User: The target is a DUF3263 domain-containing protein from Microbacterium: MPAPTVQQLLDFEAAHADGLGDIEGEIRRMLGIPPARYFQLLMRAAATMEGQAHDAITAHRILRQIATSRATAAPSPGRAGPRGARS

The starting antibody Fv, numbered sequentially along each chain, is: VH: QVQLVQSGGEVKKPGASVKVSCKASGYNYIHLVISWVRQAPGQGLEWMGWIRLSNGKTKYAQKVQGRVSMTIDTHTSTANMELRSLRSDDTAVYYCAKSWLSLGVTRVYGGMDVWGQGTTVTVSS VL: DVVMTQSPLSLPVTLGQPASISCRSSQSLVNSKGNNVLSWFQQRPGQSPRRLIYKASHRYSGVPDRFSGSGSGTDFTLKISRVEAEDVGVYYCMQLLQEPVTFGGGTKVEIK

Backbone model:
């Protein structure tokens, strides 16, 4: 099966924003990839100009969540930035 | 697919603490939440709280607030639930269950679609 | 808190006959997208709960089609069209629309 496009990845994430149901099964069925691969591809897609041109709202949501996850997972370095406040 | 394997059963005295582990085979997913649900003998299911794997954020049920701590170890893909100041009515089977959390949402909407095998905790003097 | 009320508490059924389980919520379970955030679980004797139904009416993969869910808002039903011996156990409804997560009290299905 061909790899999912940037558009397909973002459309899937947007359509399943409520997280209800067998999402991992749908990733395998609809996108033809393992869920772990979906995470890798989705993060890349959100960072591309192509992805942001296709669906800026979803892309920015993903990028915001990634930034929040990195800030929380690391020891707090005493930073003054506005990161993570809006997630 | 994804499996959740829990630590073995434990017998504790009142006032002690217990830590139950839940290892998620083959995953480190930003989309995942681990919920903890317990079931006293002959009783129904009671939600205890959850932890988001992506950021370690937790939410605890009011009944156990102040006595419970939920943590993750992303290196070993293991969620842990510690319950302190145990009482006899904490005797139960403790389950972990996973939910999907879509990126960018602030609320857990996903169902508990995979459950661990359960860990029996008996609190007796 | 959203209170989930199941009936009946105990449901003896003759093998091969239908079973019907009711779940009512104290508040509407419809989210902003119009979906009913209501799930059903089966717990066989001595086992952990397992998924059956999400969004009130959608079967998870691998769930036999003799299981069906229906209802909307505050009133939901799980049906088993023809009960088999392996269907013995306790069935729970659960809502995830509001925290805390709450479960129905369970309905014990047994073969008489």
């Amino acid at each position: 099966m061909p790899a999912p496009t940037v558009q397909q990845l973002l459309d899937f994430e947007a359509a399943h924003a409520d997280g209800l149901g067998d999402i991992e099964g749908e990733i395998r069925r609809m996108l033809g990839i393992p869920p772990a691969r979906y995470f890798q591809l989705l993060m890349r897609a959100a960072a591309t100009m192509e992805g942001q041109a296709h669906d800026a709202i979803t892309a920015h949501r993903i990028l915001r969540q990634i930034a929040t996850s990195r800030a929380t997972a690391a020891p707090s370095p005493g930073r003054a930035g506005p990161r993570g406040a809006r997630s | 697919q994804v499996q959740l394997v829990q630590s073995g059963g434990e017998v504790k005295k009142p006032g002690a603490s217990v830590k139950v582990s839940c290892k998620a085979s083959g995953y480190n997913y930003i989309h995942l939440v681990i919920s903890w649900v317990r079931q006293a003998p002959g009783q129904g299911l009671e939600w205890m709280g959850w932890i988001r794997l992506s950021n370690g954020k937790t939410k605890y049920a009011q009944k156990v607030q102040g006595r419970v701590s939920m943590t993750i170890d992303t290196h070993t893909s293991t969620a842990n639930m510690e319950l302190r100041s145990l009482r006899s009515d904490d005797t139960a089977v403790y389950y972990c269950a996973k939910s999907w959390l879509s990126l960018g949402v602030t609320r857990v909407y996903g169902g508990m679609d995979v459950w661990g095998q359960g860990t029996t905790v008996t609190v007796s003097s | 808190d959203v209170v989930m009320t199941q009936s009946p508490l105990s449901l003896p059924v003759t093998l091969g006959q239908p079973a019907s389980i009711s779940c009512r919520s104290s508040q509407s379970l419809v989210n902003s997208k119009g979906n009913n955030v209501l799930s059903w679980f089966q717990q066989r004797p001595g086992q952990s709960p397992r998924r059956l139904i999400y969004k009130a009416s959608h079967r998870y993969s691998g769930v036999p089609d003799r299981f069906s869910g229906s209802g909307s808002g505050t009133d939901f039903t799980l049906k088993i069209s023809r009960v088999e011996a392996e269907d013995v156990g306790v069935y729970y409804c659960m809502q995830l629309l509001q925290e805390p997560v709450t479960f129905g009290g369970g309905t014990k299905v047994e073969i008489k």

Expert: All structures and binding effects here are model predictions, not experimental findings.

User: What do VH p.Tyr29Thr and p.Gly104Val do?

Expert: Computed binding goes up, making this variant the reference. In CDR-H3, Gly104 only grazes the target, whereas valine packs against target Ala17, Thr58 and Arg61, plausibly filling spare room. In CDR-H1, Thr29 gives up most of tyrosine's contact with target Ala36 and Phe39, while VH Tyr27 settles against target Pro35 and Ala36. Neither mutation can be credited alone.

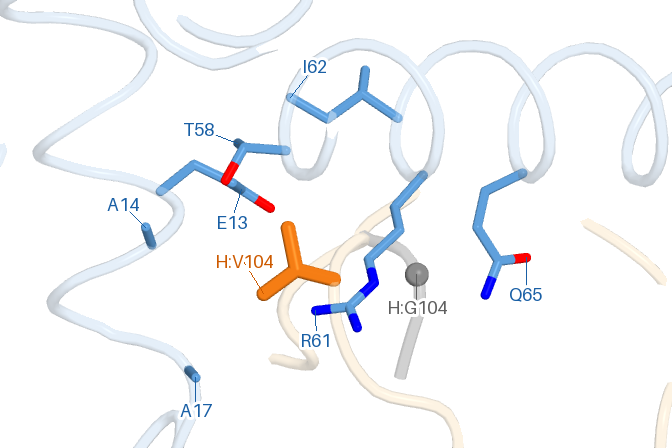
VH p.Gly104Val near target Ala17, Thr58 and Arg61, with the old side chain gray, the new one orange and the target blue. The close-ups each come from a single predicted structure, whose polar contacts are dashed; a bond that most other predictions lack is treated as absent in the text.

User: How about VH p.Tyr27Trp and p.Tyr109Asp with VL p.Tyr54Thr?

Expert: The predicted effect is negative. Tyr27 hydrogen-bonds to target Glu24, but tryptophan finds no stable contact. Asp109 in CDR-H3 still touches target Asp18, now pairing like charges, and VL framework Thr54 loses tyrosine's packing on target Leu20. Any of these could contribute.

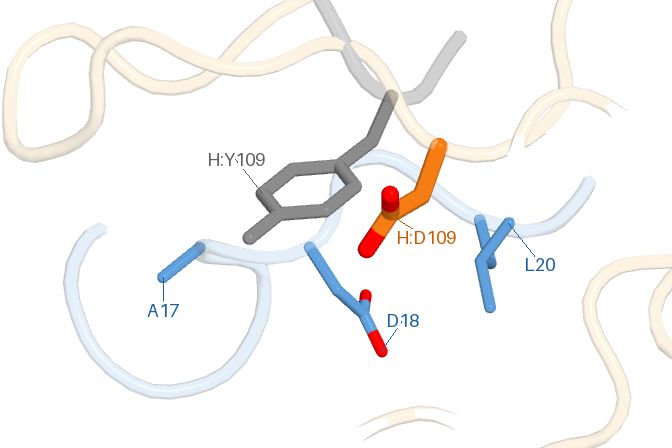
VH p.Tyr109Asp with target Ala17, Asp18 and Leu20.

User: And VH p.Ile30Tyr with VL p.Tyr54Ile?

Expert: This pair underperforms in silico. At CDR-H1 position 30, either residue rests on target Phe39. VL Ile54, however, hardly reaches target Leu20 and Gly21, suggesting that tyrosine's broad ring covers this loop better.

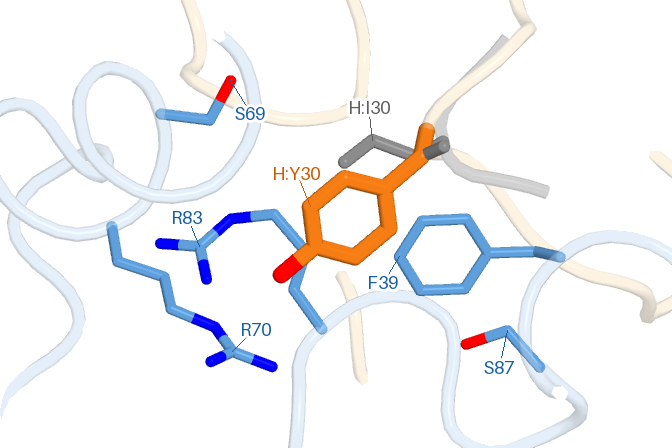
VH p.Ile30Tyr near target Phe39 and Ser69, with the old binder laid onto the new pose.

User: What happens with VH p.Asn55His and VL p.Lys55Leu?

Expert: They are expected to hurt. In CDR-H2, histidine adds a hydrogen bond to target Gln65 where asparagine makes little contact. In CDR-L2, leucine keeps lysine's packing on target Leu20 but cannot form its salt bridge to target Asp18, which may be the greater loss.

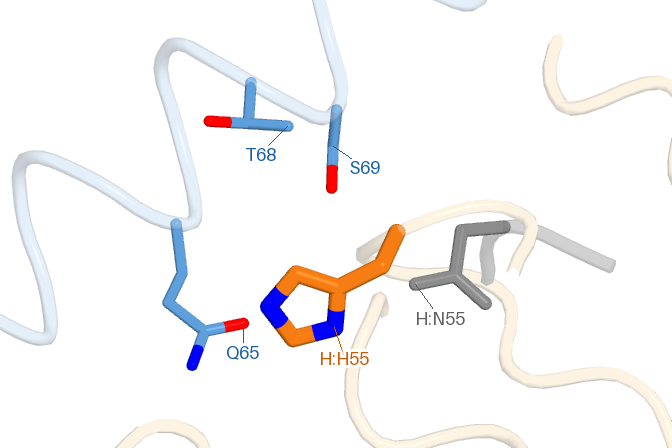
VH p.Asn55His with target Gln65, Thr68 and Ser69.

User: What about VH p.Ile30Leu and p.Gly111Thr?

Expert: The predicted effect is positive, and both enter the reference. Leu30 keeps isoleucine's contact with target Phe39 and extends to Ile66 and Ser69. In CDR-H3, Thr111 packs on target Leu20, where glycine only brushes the neighboring Gly19. Better coverage of hydrophobic surface is a likely reason.

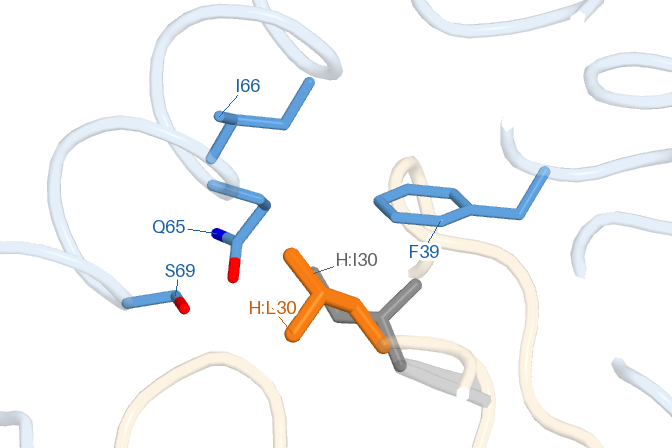
VH p.Ile30Leu with target Phe39, Ile66 and Ser69.

User: How do VH p.His31Gln, p.Ser54Leu and p.Val105Ala fare?

Expert: Together they outperform the reference in silico and are carried forward. Gln31 in CDR-H1 preserves histidine's hydrogen bond to target Glu13 and packs on Phe39 instead of Tyr38. Leu54 in CDR-H2 trades hydrogen bonds with target Gln65 and Ser69 for packing, while Ala105 in CDR-H3 largely withdraws from target Ala17. VL Arg51 also gains a salt bridge to target Asp22. These mixed changes single out no cause.

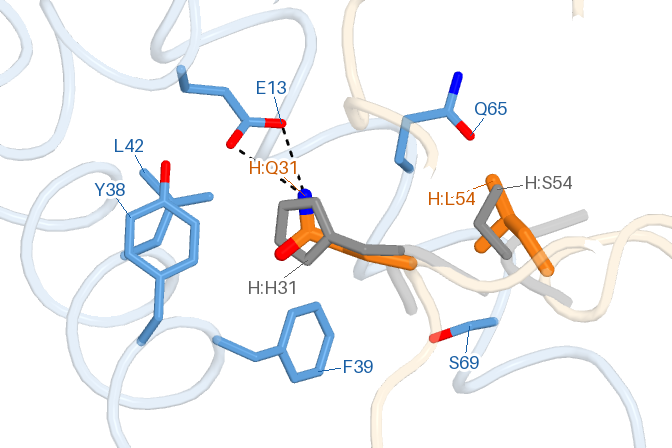
VH p.His31Gln and p.Ser54Leu with target Glu13, Phe39, Gln65 and Ser69.

User: What follows from VH p.Ala105Leu with VL p.Tyr54Arg?

Expert: Computed binding goes down sharply. Leucine restores packing on target Ala17, and arginine adds a hydrogen bond to target Leu20's backbone while still touching Gly21. Yet the pose shifts, and VH Trp100 in CDR-H3 loses target Glu13, His16 and Gly19. That displacement probably outweighs the local gains.

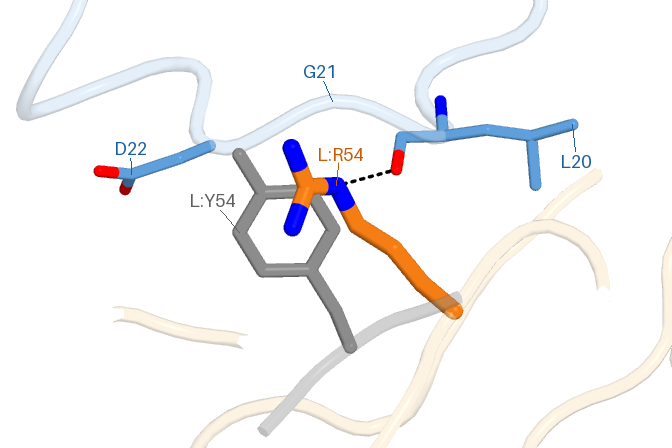
VL p.Tyr54Arg with target Leu20, Gly21 and Asp22.

User: And VH p.Val104Tyr with VL p.Asn31Gly?

Expert: The predicted effect is strongly negative. Valine packs on target Glu13, Ala17 and Arg61; tyrosine makes a backbone hydrogen bond to Glu13 and spreads onto Ala14 and Thr58, but the pose moves. The ring may be too bulky here. In CDR-L1, glycine removes only a faint contact with target Leu20, though it could also loosen that CDR.

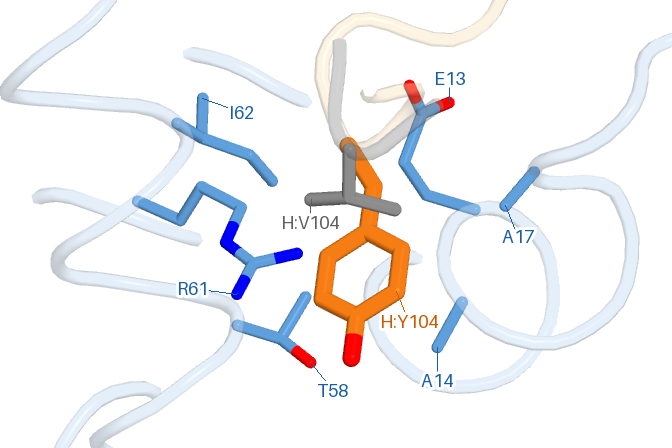
VH p.Val104Tyr with target Glu13, Ala14, Ala17, Thr58 and Arg61.

User: What do VH p.Thr29Leu and p.Gln31Lys do?

Expert: They are expected to hurt. Lys31 turns the hydrogen bond with target Glu13 into a salt bridge, but Leu29 loses threonine's hold on target Phe39. VH Trp100 also leaves target Glu13, His16 and Gly19 for Tyr38, so the charge pair may not repay that rearrangement.

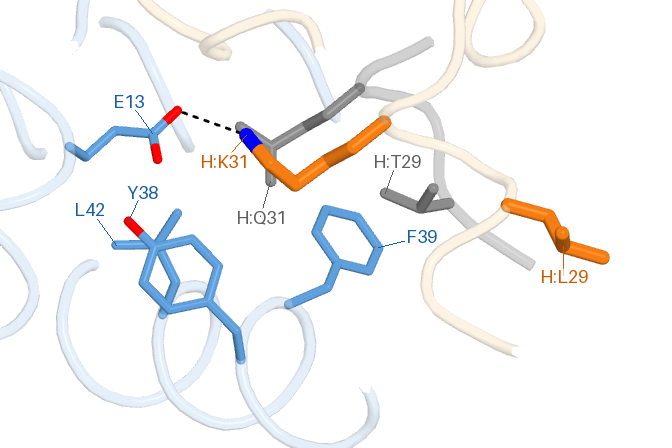
VH p.Gln31Lys and p.Thr29Leu with target Glu13, Tyr38 and Phe39.

User: How about VH p.Arg52Lys and p.Val104Ile?

Expert: Computed binding goes up, so this becomes the reference. Isoleucine keeps valine's contacts and adds target Thr58 and Ile62, suggesting that one extra carbon fits well. In CDR-H2, Arg52 scarcely reaches target Gln65 and lysine has no lasting contact, so its contribution is unclear.

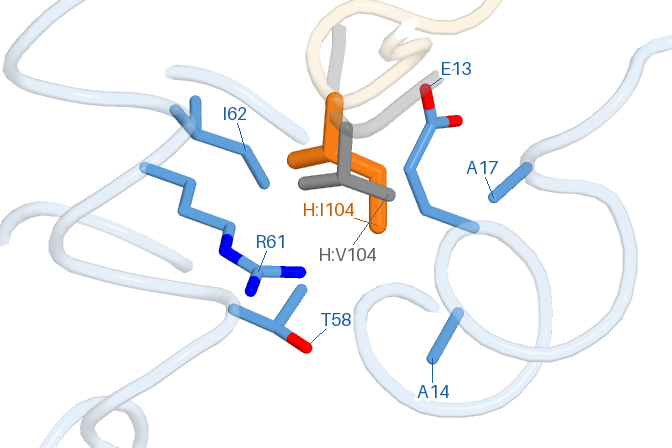
VH p.Val104Ile with target Glu13, Ala17, Thr58, Arg61 and Ile62.

User: What about VH p.Gln31Gly with VL p.Tyr54Arg?

Expert: This variant underperforms badly in silico. Glycine forfeits the hydrogen bond to target Glu13 and most contact with Phe39. Arginine leaves tyrosine's place on target Leu20 and Gly21 for Asp22. The pose shifts, as in the earlier VL Arg54 variant, and VH Tyr27 loses its bond to target Glu24.

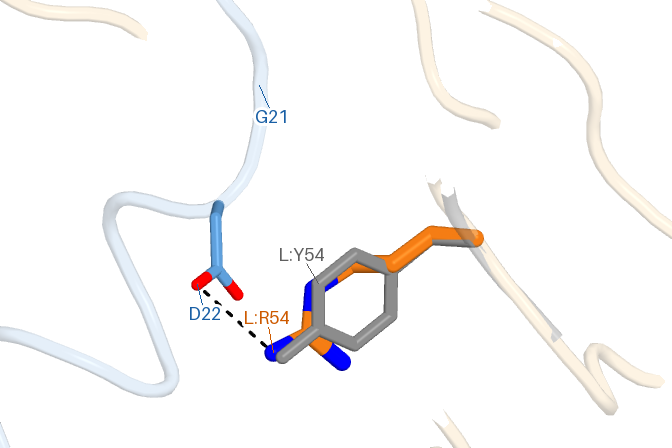
VL p.Tyr54Arg near target Gly21 and Asp22, with the old binder laid onto the new pose.

User: And VL p.Asn35His with p.Ser61Asn?

Expert: Computed binding is essentially unchanged, and the reference stays. Before and after, CDR-L1 position 35 only skims target Asp18, as CDR-L2 position 61 does target Asp22 and Arg29. Such peripheral sites seem to tolerate these polar swaps.

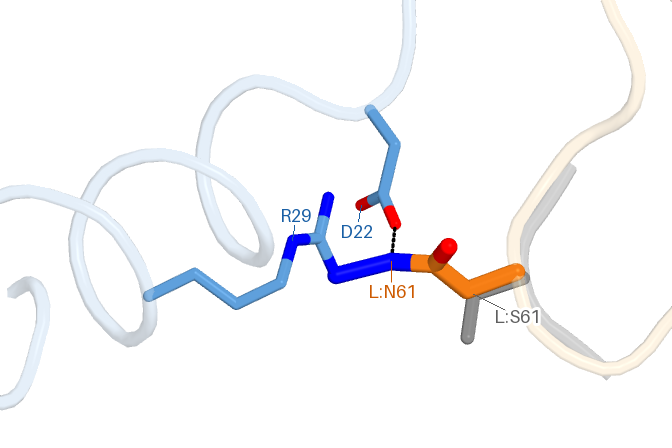
VL p.Ser61Asn with target Asp22 and Arg29.

User: What happens with VH p.Thr29Leu and p.Ile104Val?

Expert: The predicted effect is negative. Valine touches the same target residues as isoleucine here, but Leu29 again loses target Phe39, and VH Trp100 again slips from target Glu13, His16 and Gly19. The repetition points toward Leu29 without isolating it.

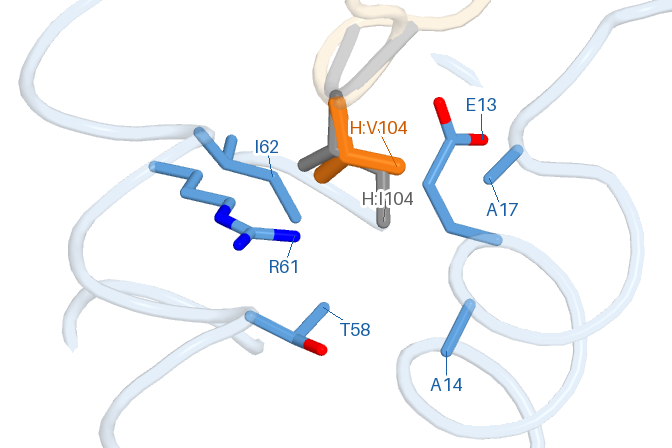
VH p.Ile104Val with target Glu13, Ala17, Thr58, Arg61 and Ile62.

User: How do VH p.Ser102Phe and p.Leu103Phe fare?

Expert: They are expected to hurt considerably. In CDR-H3, Phe102 trades serine's hydrogen bond to target Glu13 for packing that includes His16, Gly19 and Ile23. Phe103 keeps leucine's contacts and adds others, including target Leu42 and Ile66. But VH Trp100 loses target Glu13 and His16, so the new rings may compete with it for space.

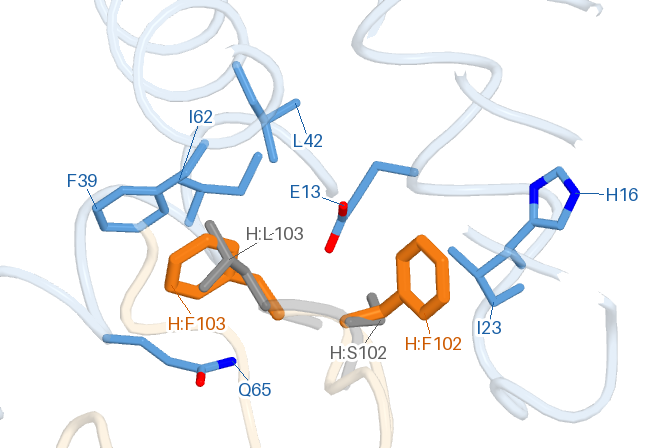
VH p.Leu103Phe and p.Ser102Phe with target Glu13, His16, Phe39 and Ile62.

User: What about VH p.Thr29Leu, p.Tyr109Gly and p.Thr111Val?

Expert: Computed binding goes down steeply. Gly109 abandons tyrosine's packing on target Asp18 and Leu20, while Val111 keeps threonine's contact with Leu20. Leu29 moves from target Phe39 to Glu24, Pro35 and Ala36, and VH Trp100 loses its contacts as in the other Leu29 variants. Removing the tyrosine plausibly compounds that disturbance.

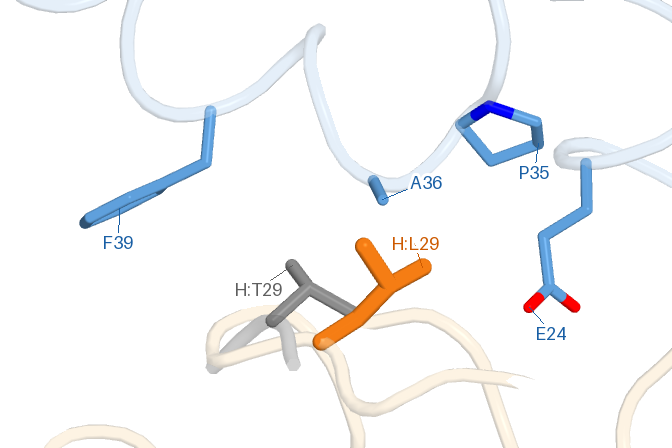
VH p.Thr29Leu with target Glu24, Pro35, Ala36 and Phe39.

User: And VH p.Leu30Ile with p.Asn55Tyr?

Expert: The pair underperforms in silico. Ile30 still meets target Phe39, and Tyr55 adds hydrogen bonds to target Gln65 while keeping asparagine's contact with Ser69. However, VH Trp100 loses target Glu24 and Ile27, and VH Ile104 loses target Ile62. A gain at the edge may come at the center's expense.

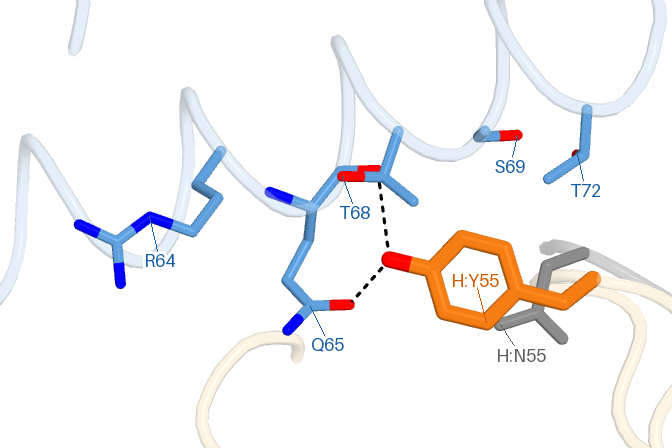
VH p.Asn55Tyr with target Gln65, Thr68 and Ser69.

User: Which design is best overall, and what does this target want?

Expert: The best is the reference established by VH p.Arg52Lys and p.Val104Ile, which far outperforms the start in silico and has a confidently predicted interface: VH: QVQLVQSGGEVKKPGASVKVSCKASGYNTLQLVISWVRQAPGQGLEWMGWIKLLNGKTKYAQKVQGRVSMTIDTHTSTANMELRSLRSDDTAVYYCAKSWLSLIATRVYGTMDVWGQGTTVTVSS VL: DVVMTQSPLSLPVTLGQPASISCRSSQSLVNSKGNNVLSWFQQRPGQSPRRLIYKASHRYSGVPDRFSGSGSGTDFTLKISRVEAEDVGVYYCMQLLQEPVTFGGGTKVEIK

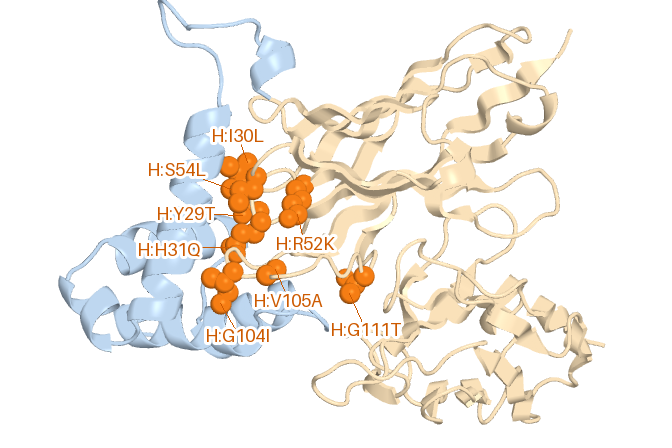
The final complex, with the target pale blue, the binder pale orange and side chains differing from the start as orange spheres.

VL is unchanged, and VH carries Thr29, Leu30, Gln31, Lys52, Leu54, Ile104, Ala105 and Thr111. Because mutations come in groups, individual preferences are inferences.

The predictions favor VH Trp100 seated among target Glu13, His16, Gly19, Ile23, Glu24 and Ile27, with medium-sized aliphatic residues at VH 103 and 104 against target Ile62. Target Glu13 takes hydrogen bonds from VH Gln31, Ser102 and the Leu103 backbone, while target Phe39 suits VH Thr29 and Leu30. Target Leu20 is covered by VH Tyr109, VH Thr111 and VL Tyr54. Target Glu24 pairs with VH Lys98 and Tyr27, and target Asp22 with VL Arg51.

The predictions disfavor leucine at VH 29, aromatic rings at VH 102 to 104, and replacing the tyrosines at VH 109 or VL 54. Above all, they discourage adding contacts at the cost of shifting the pose or unseating VH Trp100.